Student: The target is an HTH-type, TetR family transcriptional regulator from Bacillaceae.

Its sequence is: MAKRKLNKEDIFAATDALLTESGYEGFHFKPLAMSLDVGRSTIYEYYPNKEELLAAYMSHIMEAFVHDQKHISQAETFFVQLEKLIYLFMKHDRILLAIDLTPHIEKKANERVKVVLKQLWAHHHQVFDYIRRLVAEGIESGEIRQDVPAHLVETLIFQSISLNKARKTETKEEWASAISELIVKGIRST

The starting minibinder is: MEEVERELEELEKEVEELEKKGNPEPAEFLYEAIELLRSGGSSSMVRSAVKWRLFEVFLFLASNDDDDEEYEEYREIARRLFDIVERIAKEER

Predicted complex (target, then binder):
């Protein structure tokens, strides 16, 4: 009962905590199993090595973001969609941790890790295509000023995820709202 | 920061040589990463943006062709850039 009732989400939560505490170098199956109160053999039944576990963890993080992003209604105005997207960038701050893991797992990735990396590439494209389409529609509708290059607006929106690094005492909601307000005031047509 | 600029010039030349052999798409991401780091590497926000470009390199290479010798050279350049980013962050703390 207790020894084999783990699910993948329990493993991912413990993985996130251990990576936060110890970084990639401190991440090993022994402390992971200890934090979950199981033996290492139980972890190995899910993932045969740490690269496969970390790849699955990265996929889990990116899938959660893409899932939420797909629920932004395209019937809403450009600025409402933008505000919701910026909030998702702040909500899913663990994406920045996943980026830090990539050079460690990409080296000599086995076939299963390669499949995950290809899926991450596809997810990245889905998000970027959404931003590109959102900006193109805002320009066509006249909601976005015509005197600024579309590529600049796209980059500004996409790079806002990096602003998670600058948040200190603000809530994610407060931070996202402030970022959204600054971007909107900069790009809105008069 | 003189040492970092010399390293970036070296890496940029290595990217140029690889681009001439073919496979230009990873070169574009790497040029962008080098230029961002050169112009704003003292900013933690800019360093995060550089890591995004390197992430794109790693994912592109994994998705397209793993046995290409030029791709392995691109991976090594990306790893060296990632190490430079981490070193700058460490020195500023």
């Amino acid at each position: 009962m207790a020894k084999r009732k783990l699910n993948k989400e329990d493993i991912f939560a413990a993985t996130d905590a251990l990576l936060t505490e110890s970084g990639y170098e401190g991440f090993h199956f022994k402390p992971l199993a200890m934090s979950l109160d199981v033996g290492r053999s139980t972890i190995y039944e899910y993932y045969p090595n740490k690269e496969e576990l970390l790849a699955a963890y990265m996929s889990h993080i990116m899938e959660a973001f893409v899932h939420d992003q797909k629920h932004i209604s395209q019937a809403e105005t450009f600025f409402v969609q933008l505000e919701k997207l910026i909030y998702l960038f702040m909500k899913h701050d663990r994406i920045l941790l996943a980026i830090d893991l990539t050079p460690h797992i990409e080296k000599k990735a086995n076939e299963r890790v390669k499949v995950v990396l290809k899926q991450l590439w596809a997810h990245h494209h889905q998000v970027f295509d959404y931003i590109r389409r959102l900006v193109a529609e805002g320009i066509e509708s006249g909601e976005i000023r015509q005197d600024v290059p579309a590529h600049l607006v796209e980059t500004l929106i996409f790079q806002s995820i990096s602003l998670n690094k600058a948040r200190k005492t603000e809530t994610k909601e407060e931070w996202a709202s402030a970022i959204s307000e600054l971007i909107v005031k900069g790009i809105r047509s008069t | 920061m003189e040492e970092v600029e010399r390293e970036l010039e070296e890496l940029e030349k290595e990217v140029e040589e690889l681009e001439k052999k073919g496979n230009p798409e990873p070169a574009e991401f790497l040029y962008e990463a080098i230029e961002l780091l050169r112009s704003g590497g003292s900013s933690s926000m800019v360093r995060s943006a550089v890591k995004w470009r390197l992430f794109e390199v790693f994912l592109f290479l994994a998705s397209n062709d793993d046995d290409d010798e030029e791709y392995e050279e691109y991976r090594e350049i990306a790893r060296r850039l990632f190490d430079i980013v981490e070193r700058i962050a460490k020195e500023e703390r």

Tutor: Every structure and binding outcome we discuss comes from a model's predictions, not from measurement.

Student: The first candidate is R53→W + D66→R in the binder. How does it fare?

Tutor: It scores below the starting design, which remains the running best. Binder D66, in a loop, forms a salt bridge with target K114. Arginine reverses that charge and finds no stable partner, a plausible reason for the drop. Position 53 in helix 3 only grazes target Q159 with either side chain, so tryptophan offers no visible compensation.

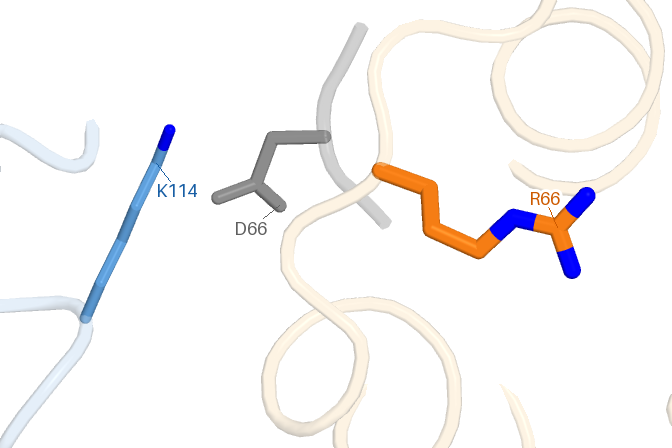
D66→R is shown near target K114, with the old side chain gray, the new one orange and the target residue blue. Only one of the repeated predictions is pictured each time, with dashes for its possible hydrogen bonds; some don't hold up in repeat predictions, and the text doesn't count them.

Student: What about K51→Y + F82→K?

Tutor: Predicted affinity is far lower. In the starting binder, K51 on helix 3 forms a salt bridge with target D100, while F82 on helix 4 rests against target D100 and P103. The candidate cannot be placed reliably on the target, so its new contacts are unknown. Removing a charge pair and a nonpolar contact from the same patch may be too much, though their effects cannot be separated.

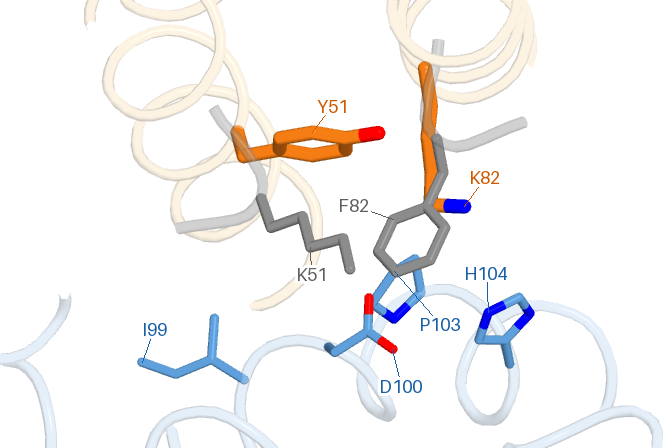
K51→Y + F82→K is shown with target I99, D100, P103 and H104.

Student: What does S63→A + R75→F do?

Tutor: It is predicted to diminish binding. Binder position 63 in helix 3 touches target W121 either way. On helix 4, however, phenylalanine gives up the salt bridge from R75 to target E106 and only skims that area. Binder R79 also loses its bridge to E106, and binder L59 loses contact with target L117. The missing charge pairs are the likelier cause.

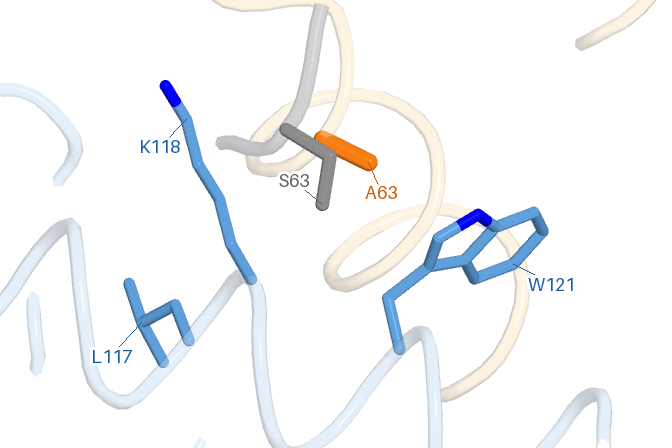
S63→A is shown beside target L117, K118 and W121.

Student: And A49→R + E56→H?

Tutor: This pair scores above the start and becomes the running best. Both sit in helix 3. Where A49 hardly reaches the target, arginine lies against target Q159 and hydrogen bonds to it. Histidine at 56 retains a hydrogen bond to target H124 and adds contact with target W121, whose ring may suit it better than a carboxylate.

Binder F55 and L59 also gain contact with target H124, and binder D65 with target K118, although binder W52 loses target I95, I99 and I161. Either substitution could be responsible for the gain.

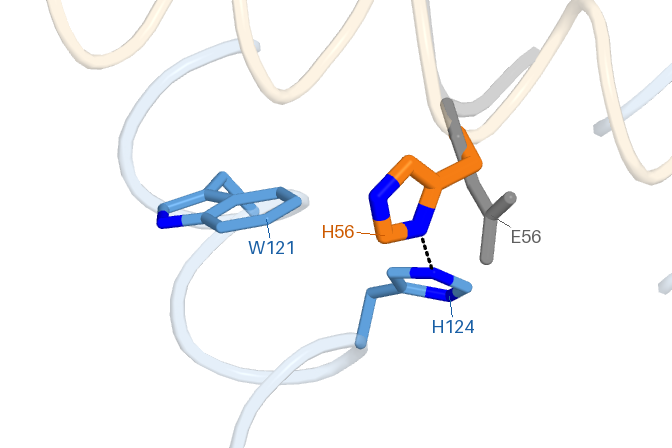
E56→H is shown with target W121 and H124.

Student: On that background, how does D65→V + F82→W do?

Tutor: It is predicted to boost binding, and both substitutions carry forward. Binder loop position 65 trades a salt bridge with target K118 for a backbone hydrogen bond to target K107, which binder A62 and Y71 now touch too. Tryptophan at 82 keeps the contacts with target D100 and P103, and its larger ring reaches I99. Some contacts go, including binder F58 with target E106. The loop may settle more favorably, or the larger ring may help, but this pair cannot tell us which.

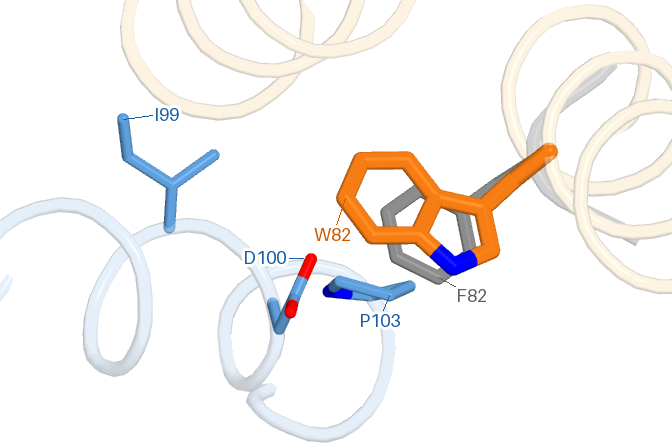
F82→W is shown with target I99, D100 and P103.

Student: What happens with F58→Y + R75→A?

Tutor: Predicted affinity is lower than for the running best. Binder R75 pairs with target E106 and hydrogen bonds to the target backbone at P103 and I105, none of which an alanine side chain can do. Binder A62, V65 and Y71 lose target K107 as well. Tyrosine at 58 in helix 3 adds contact with target E106, and binder R79 forms a salt bridge there, but these apparently cannot replace the lost network.

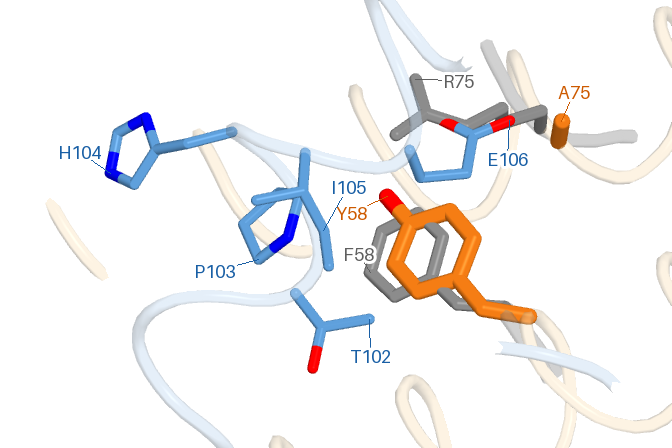
F58→Y + R75→A is shown along target residues T102 to E106.

Student: How about K51→R + N64→K?

Tutor: That scores below the running best. Arginine at binder position 51 preserves the salt bridge with target D100, but also comes close to the positive charge of target K165. Lysine at 64, at the end of helix 3, leans on target W121, which asparagine only brushes. Charge repulsion is a reasonable guess, although the lysine could contribute too.

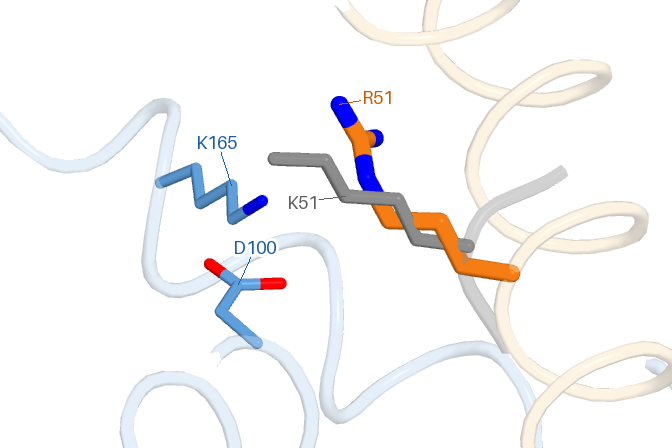
K51→R is shown with target D100 and K165.

Student: What comes of F55→L + F58→Y?

Tutor: The pair is predicted to diminish binding. Binder F55, in helix 3, spans target I99, T102 and H124, while the smaller leucine no longer reaches H124. Position 58 meets target T102 and P103 with either ring, so the added hydroxyl gains no evident partner. The shorter reach at 55 may matter, but tyrosine at 58 may carry its own cost.

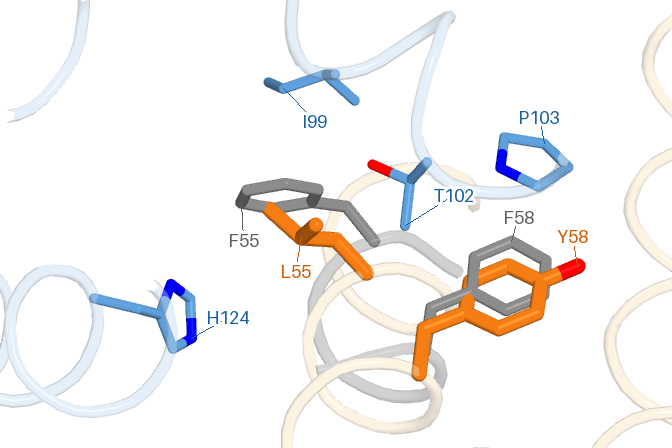
F55→L + F58→Y is shown with target I99, T102, P103 and H124.

Student: And F60→W + A62→W?

Tutor: Its predicted affinity is lower. Both positions are in helix 3, and 60 stays against target W121. At 62, tryptophan keeps target L117 and exchanges K107 for T102 and I105. Binder E72 loses a salt bridge with target K108, though it also escapes the like charge of target E106. The added bulk may disturb the fit along this target loop, but the contacts give no clear verdict.

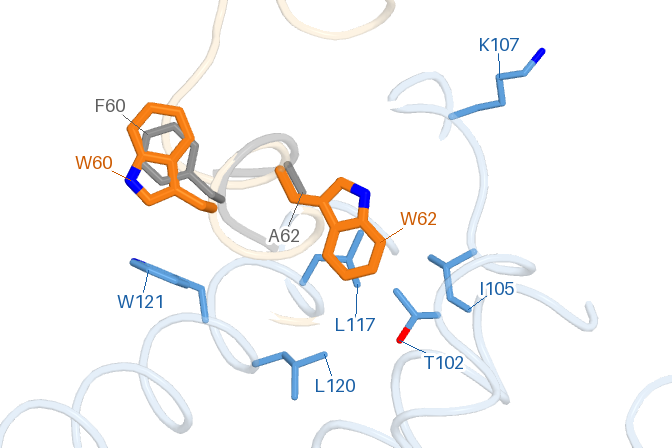
F60→W + A62→W is shown with target T102, I105, K107, L117, L120 and W121.

Student: What does S63→A do by itself?

Tutor: Alone, it scores above the running best and is kept. The binder's alanine still touches target W121 and adds K118. Alanine favors a helix more than serine does, and its methyl group may better suit the tryptophan ring and the nonpolar stem of lysine. This suggests that R75→F was the liability in the earlier pairing, although the background has since changed.

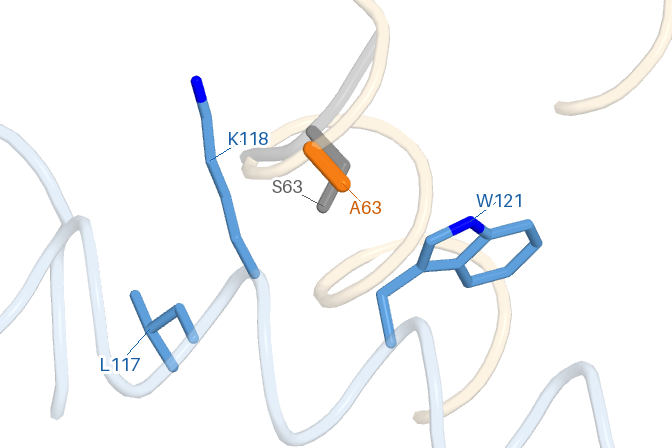
S63→A is shown with target L117, K118 and W121.

Student: How does E25→L fare?

Tutor: It is predicted to diminish binding. Binder E25 lies in helix 2 and has only a glancing contact with target W121, while leucine makes no consistent contact. The interface does not explain this result.

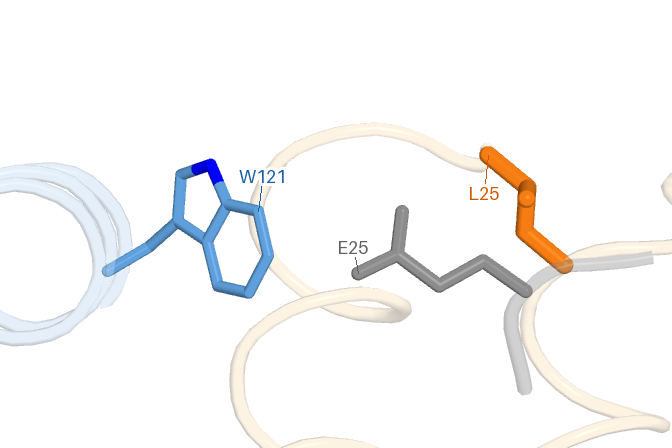
E25→L is shown with target W121.

Student: What about F55→E + F58→Y?

Tutor: This candidate scores far below the running best. Glutamate at 55 still meets target I99, T102 and H124, and even hydrogen bonds to H124, but binder H56 loses both its hydrogen bond and its packing there. Position 58 keeps the same partners. Since the other candidates containing F58→Y fall less, the glutamate is the main suspect. Burying a charge beside an isoleucine is probably costly, and the new hydrogen bond seems to displace an existing one.

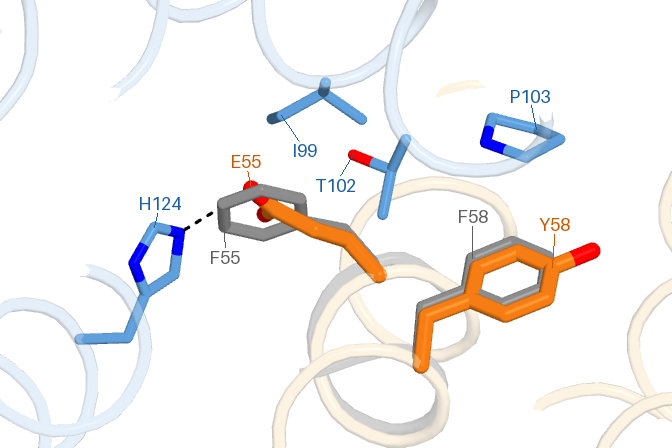
F55→E + F58→Y is shown with target I99, T102, P103 and H124.

Student: What is the outcome of M45→I + W52→L?

Tutor: Predicted affinity is higher, making this the running best. Early in helix 3, isoleucine at 45 keeps target L163 and adds A166. Leucine at 52 keeps target F158, gives up H124, and picks up Q159 and I161. Neighboring binder R53 now hydrogen bonds to target Q159. Compact nonpolar side chains may let the two helices fit together better, though neither substitution can take the credit alone.

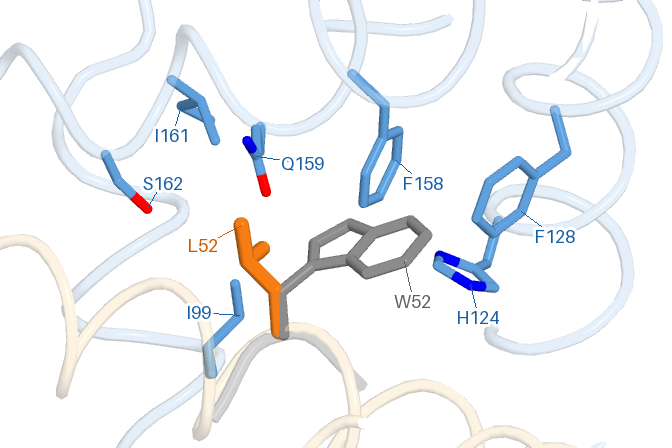
W52→L is shown among target residues including H124, F158, Q159 and I161.

Student: And A63→W?

Tutor: It scores below the running best. Tryptophan touches the same target residues as alanine, K118 and W121, while binder L52 loses target Q159. Perhaps the large ring nudges the helix out of place. Of serine, alanine and tryptophan, the predictions favor the smallest at this position.

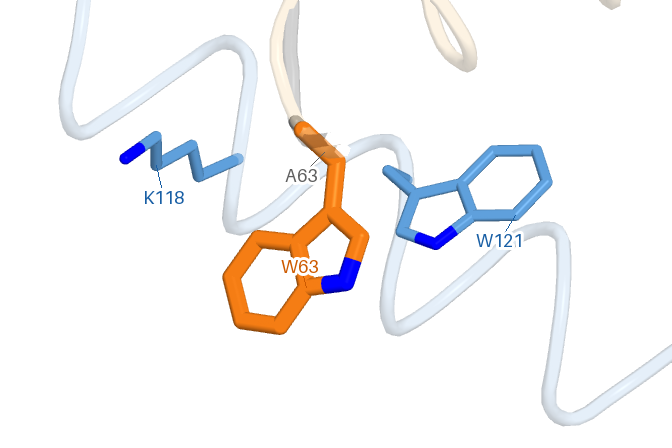
A63→W is shown beside target K118 and W121.

Student: What does S44→A do?

Tutor: Predicted binding is essentially unchanged, so serine stays. Either side chain at this helix 3 position only grazes target K165, which suggests that the hydroxyl contributes little to the interface.

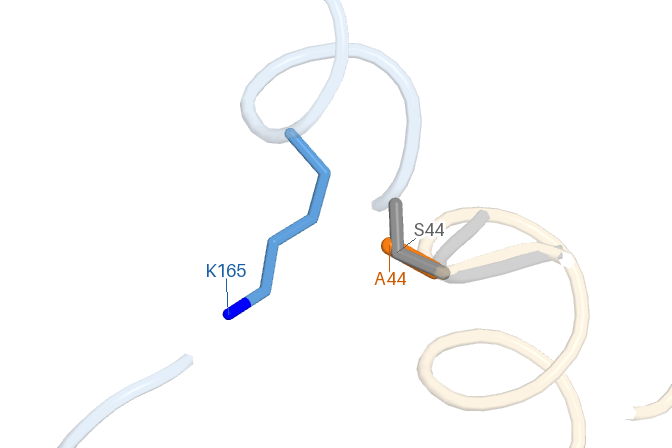
S44→A is shown near target K165.

Student: How does R49→Y + F60→W compare?

Tutor: Predicted affinity is lower. Tyrosine at 49 keeps target Q159, reaches T155 and gains a backbone hydrogen bond to S162, while position 60 remains against target W121. However, binder R53 loses its hydrogen bond to target Q159, and binder A63 loses target K118. Those losses may outweigh the local gains. Both candidates containing F60→W fall behind, but neither isolates it.

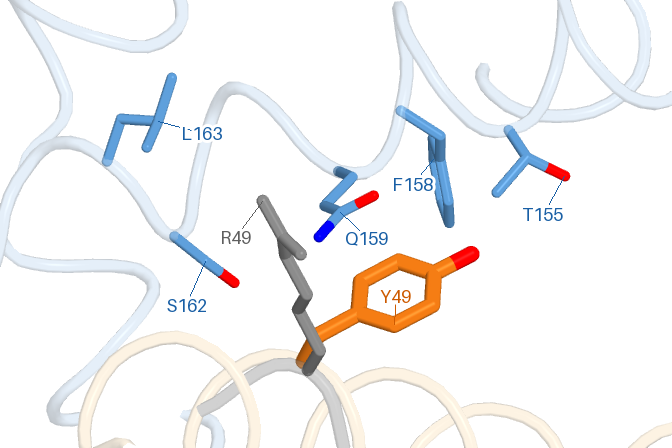
R49→Y is shown with target T155, F158, Q159, S162 and L163.

Student: What about I45→Y + D68→T?

Tutor: It scores about level with the running best and is not adopted. Tyrosine at 45 keeps target L163 and swaps A166 for S162, possibly an even trade. Binder D68 in helix 4 scarcely reaches target K108, and threonine has no lasting contact, so little seems to be at stake there.

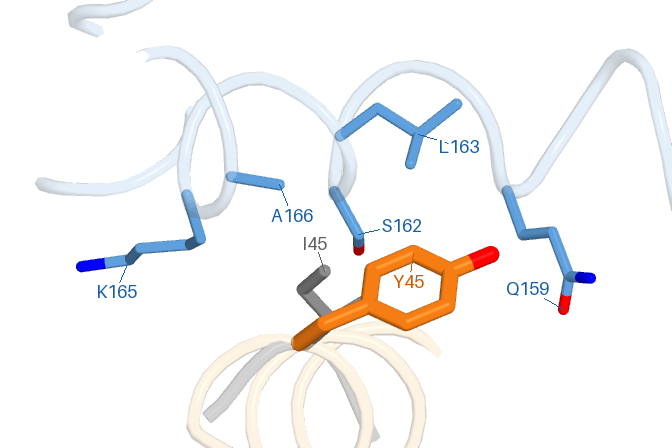
I45→Y is shown with target Q159, S162, L163, K165 and A166.

Student: And F60→Y + W82→F?

Tutor: Predicted affinity is about the same, and the running best stands. Tyrosine at 60 lies against target W121 just as phenylalanine does. Phenylalanine at 82 loses target I99 but retains D100 and P103. Unless the two substitutions offset each other, either ring serves at 82, hinting that D65→V mattered in the earlier gain.

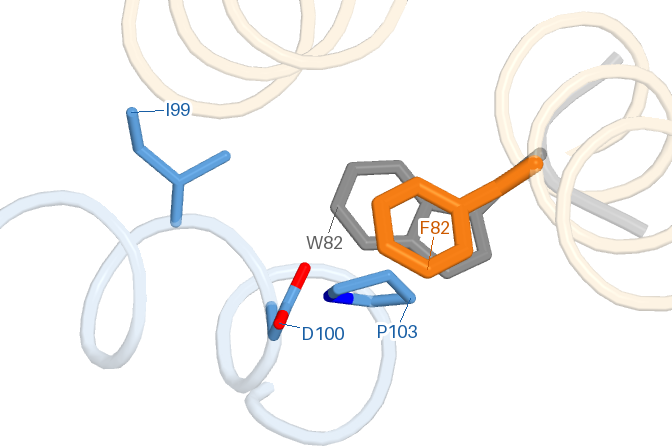
W82→F is shown with target I99, D100 and P103.

Student: Which design is best overall?

Tutor: The one carrying M45→I + A49→R + W52→L + E56→H + S63→A + D65→V + F82→W. It scores far above the start, and its interface is predicted with confidence.

Its sequence is: MEEVERELEELEKEVEELEKKGNPEPAEFLYEAIELLRSGGSSSIVRSRVKLRLFHVFLFLAANVDDDEEYEEYREIARRLWDIVERIAKEER

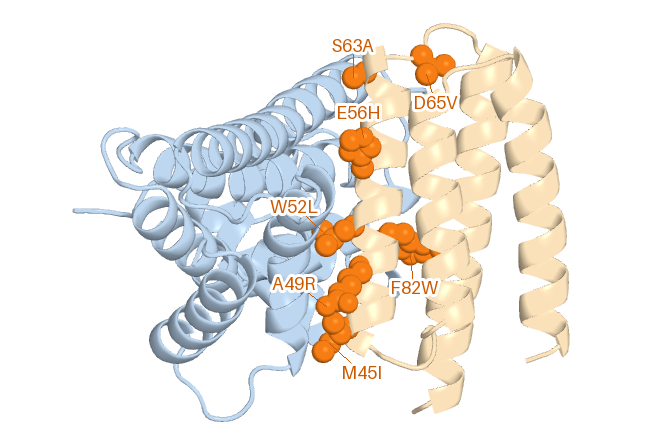
The whole final complex is shown with the target pale blue, the binder pale orange and the side chains that differ from the start as orange spheres.

Student: What does this target want from a binder?

Tutor: The predictions favor a largely nonpolar face on binder helix 3. At one end, I45 meets target L163 and A166, and L52 meets target F158 and I161. In the middle, the binder rings F55 and F58 cover target I99, T102 and P103, while binder H56, L59 and F60 gather around target W121, with H56 hydrogen bonding to target H124. Alanine is favored at binder position 63, and possibly at 62.

Around that face, they favor matched polar partners: binder K51 with target D100, binder R49 and R53 with target Q159, and the backbone of binder V65 with target K107. Helix 4 supplies R75 for target E106 and the nearby backbone, plus an aromatic ring at 82 against target P103.

The predictions disfavor charge at binder position 55, bulk at 63, replacing R75, and removing K51 and the ring at 82 together. They also caution against reversing the charge at 66, tyrosine at 58, and tryptophan at 60 or 62. Most of these lessons come from paired substitutions, so they are less certain for each position alone.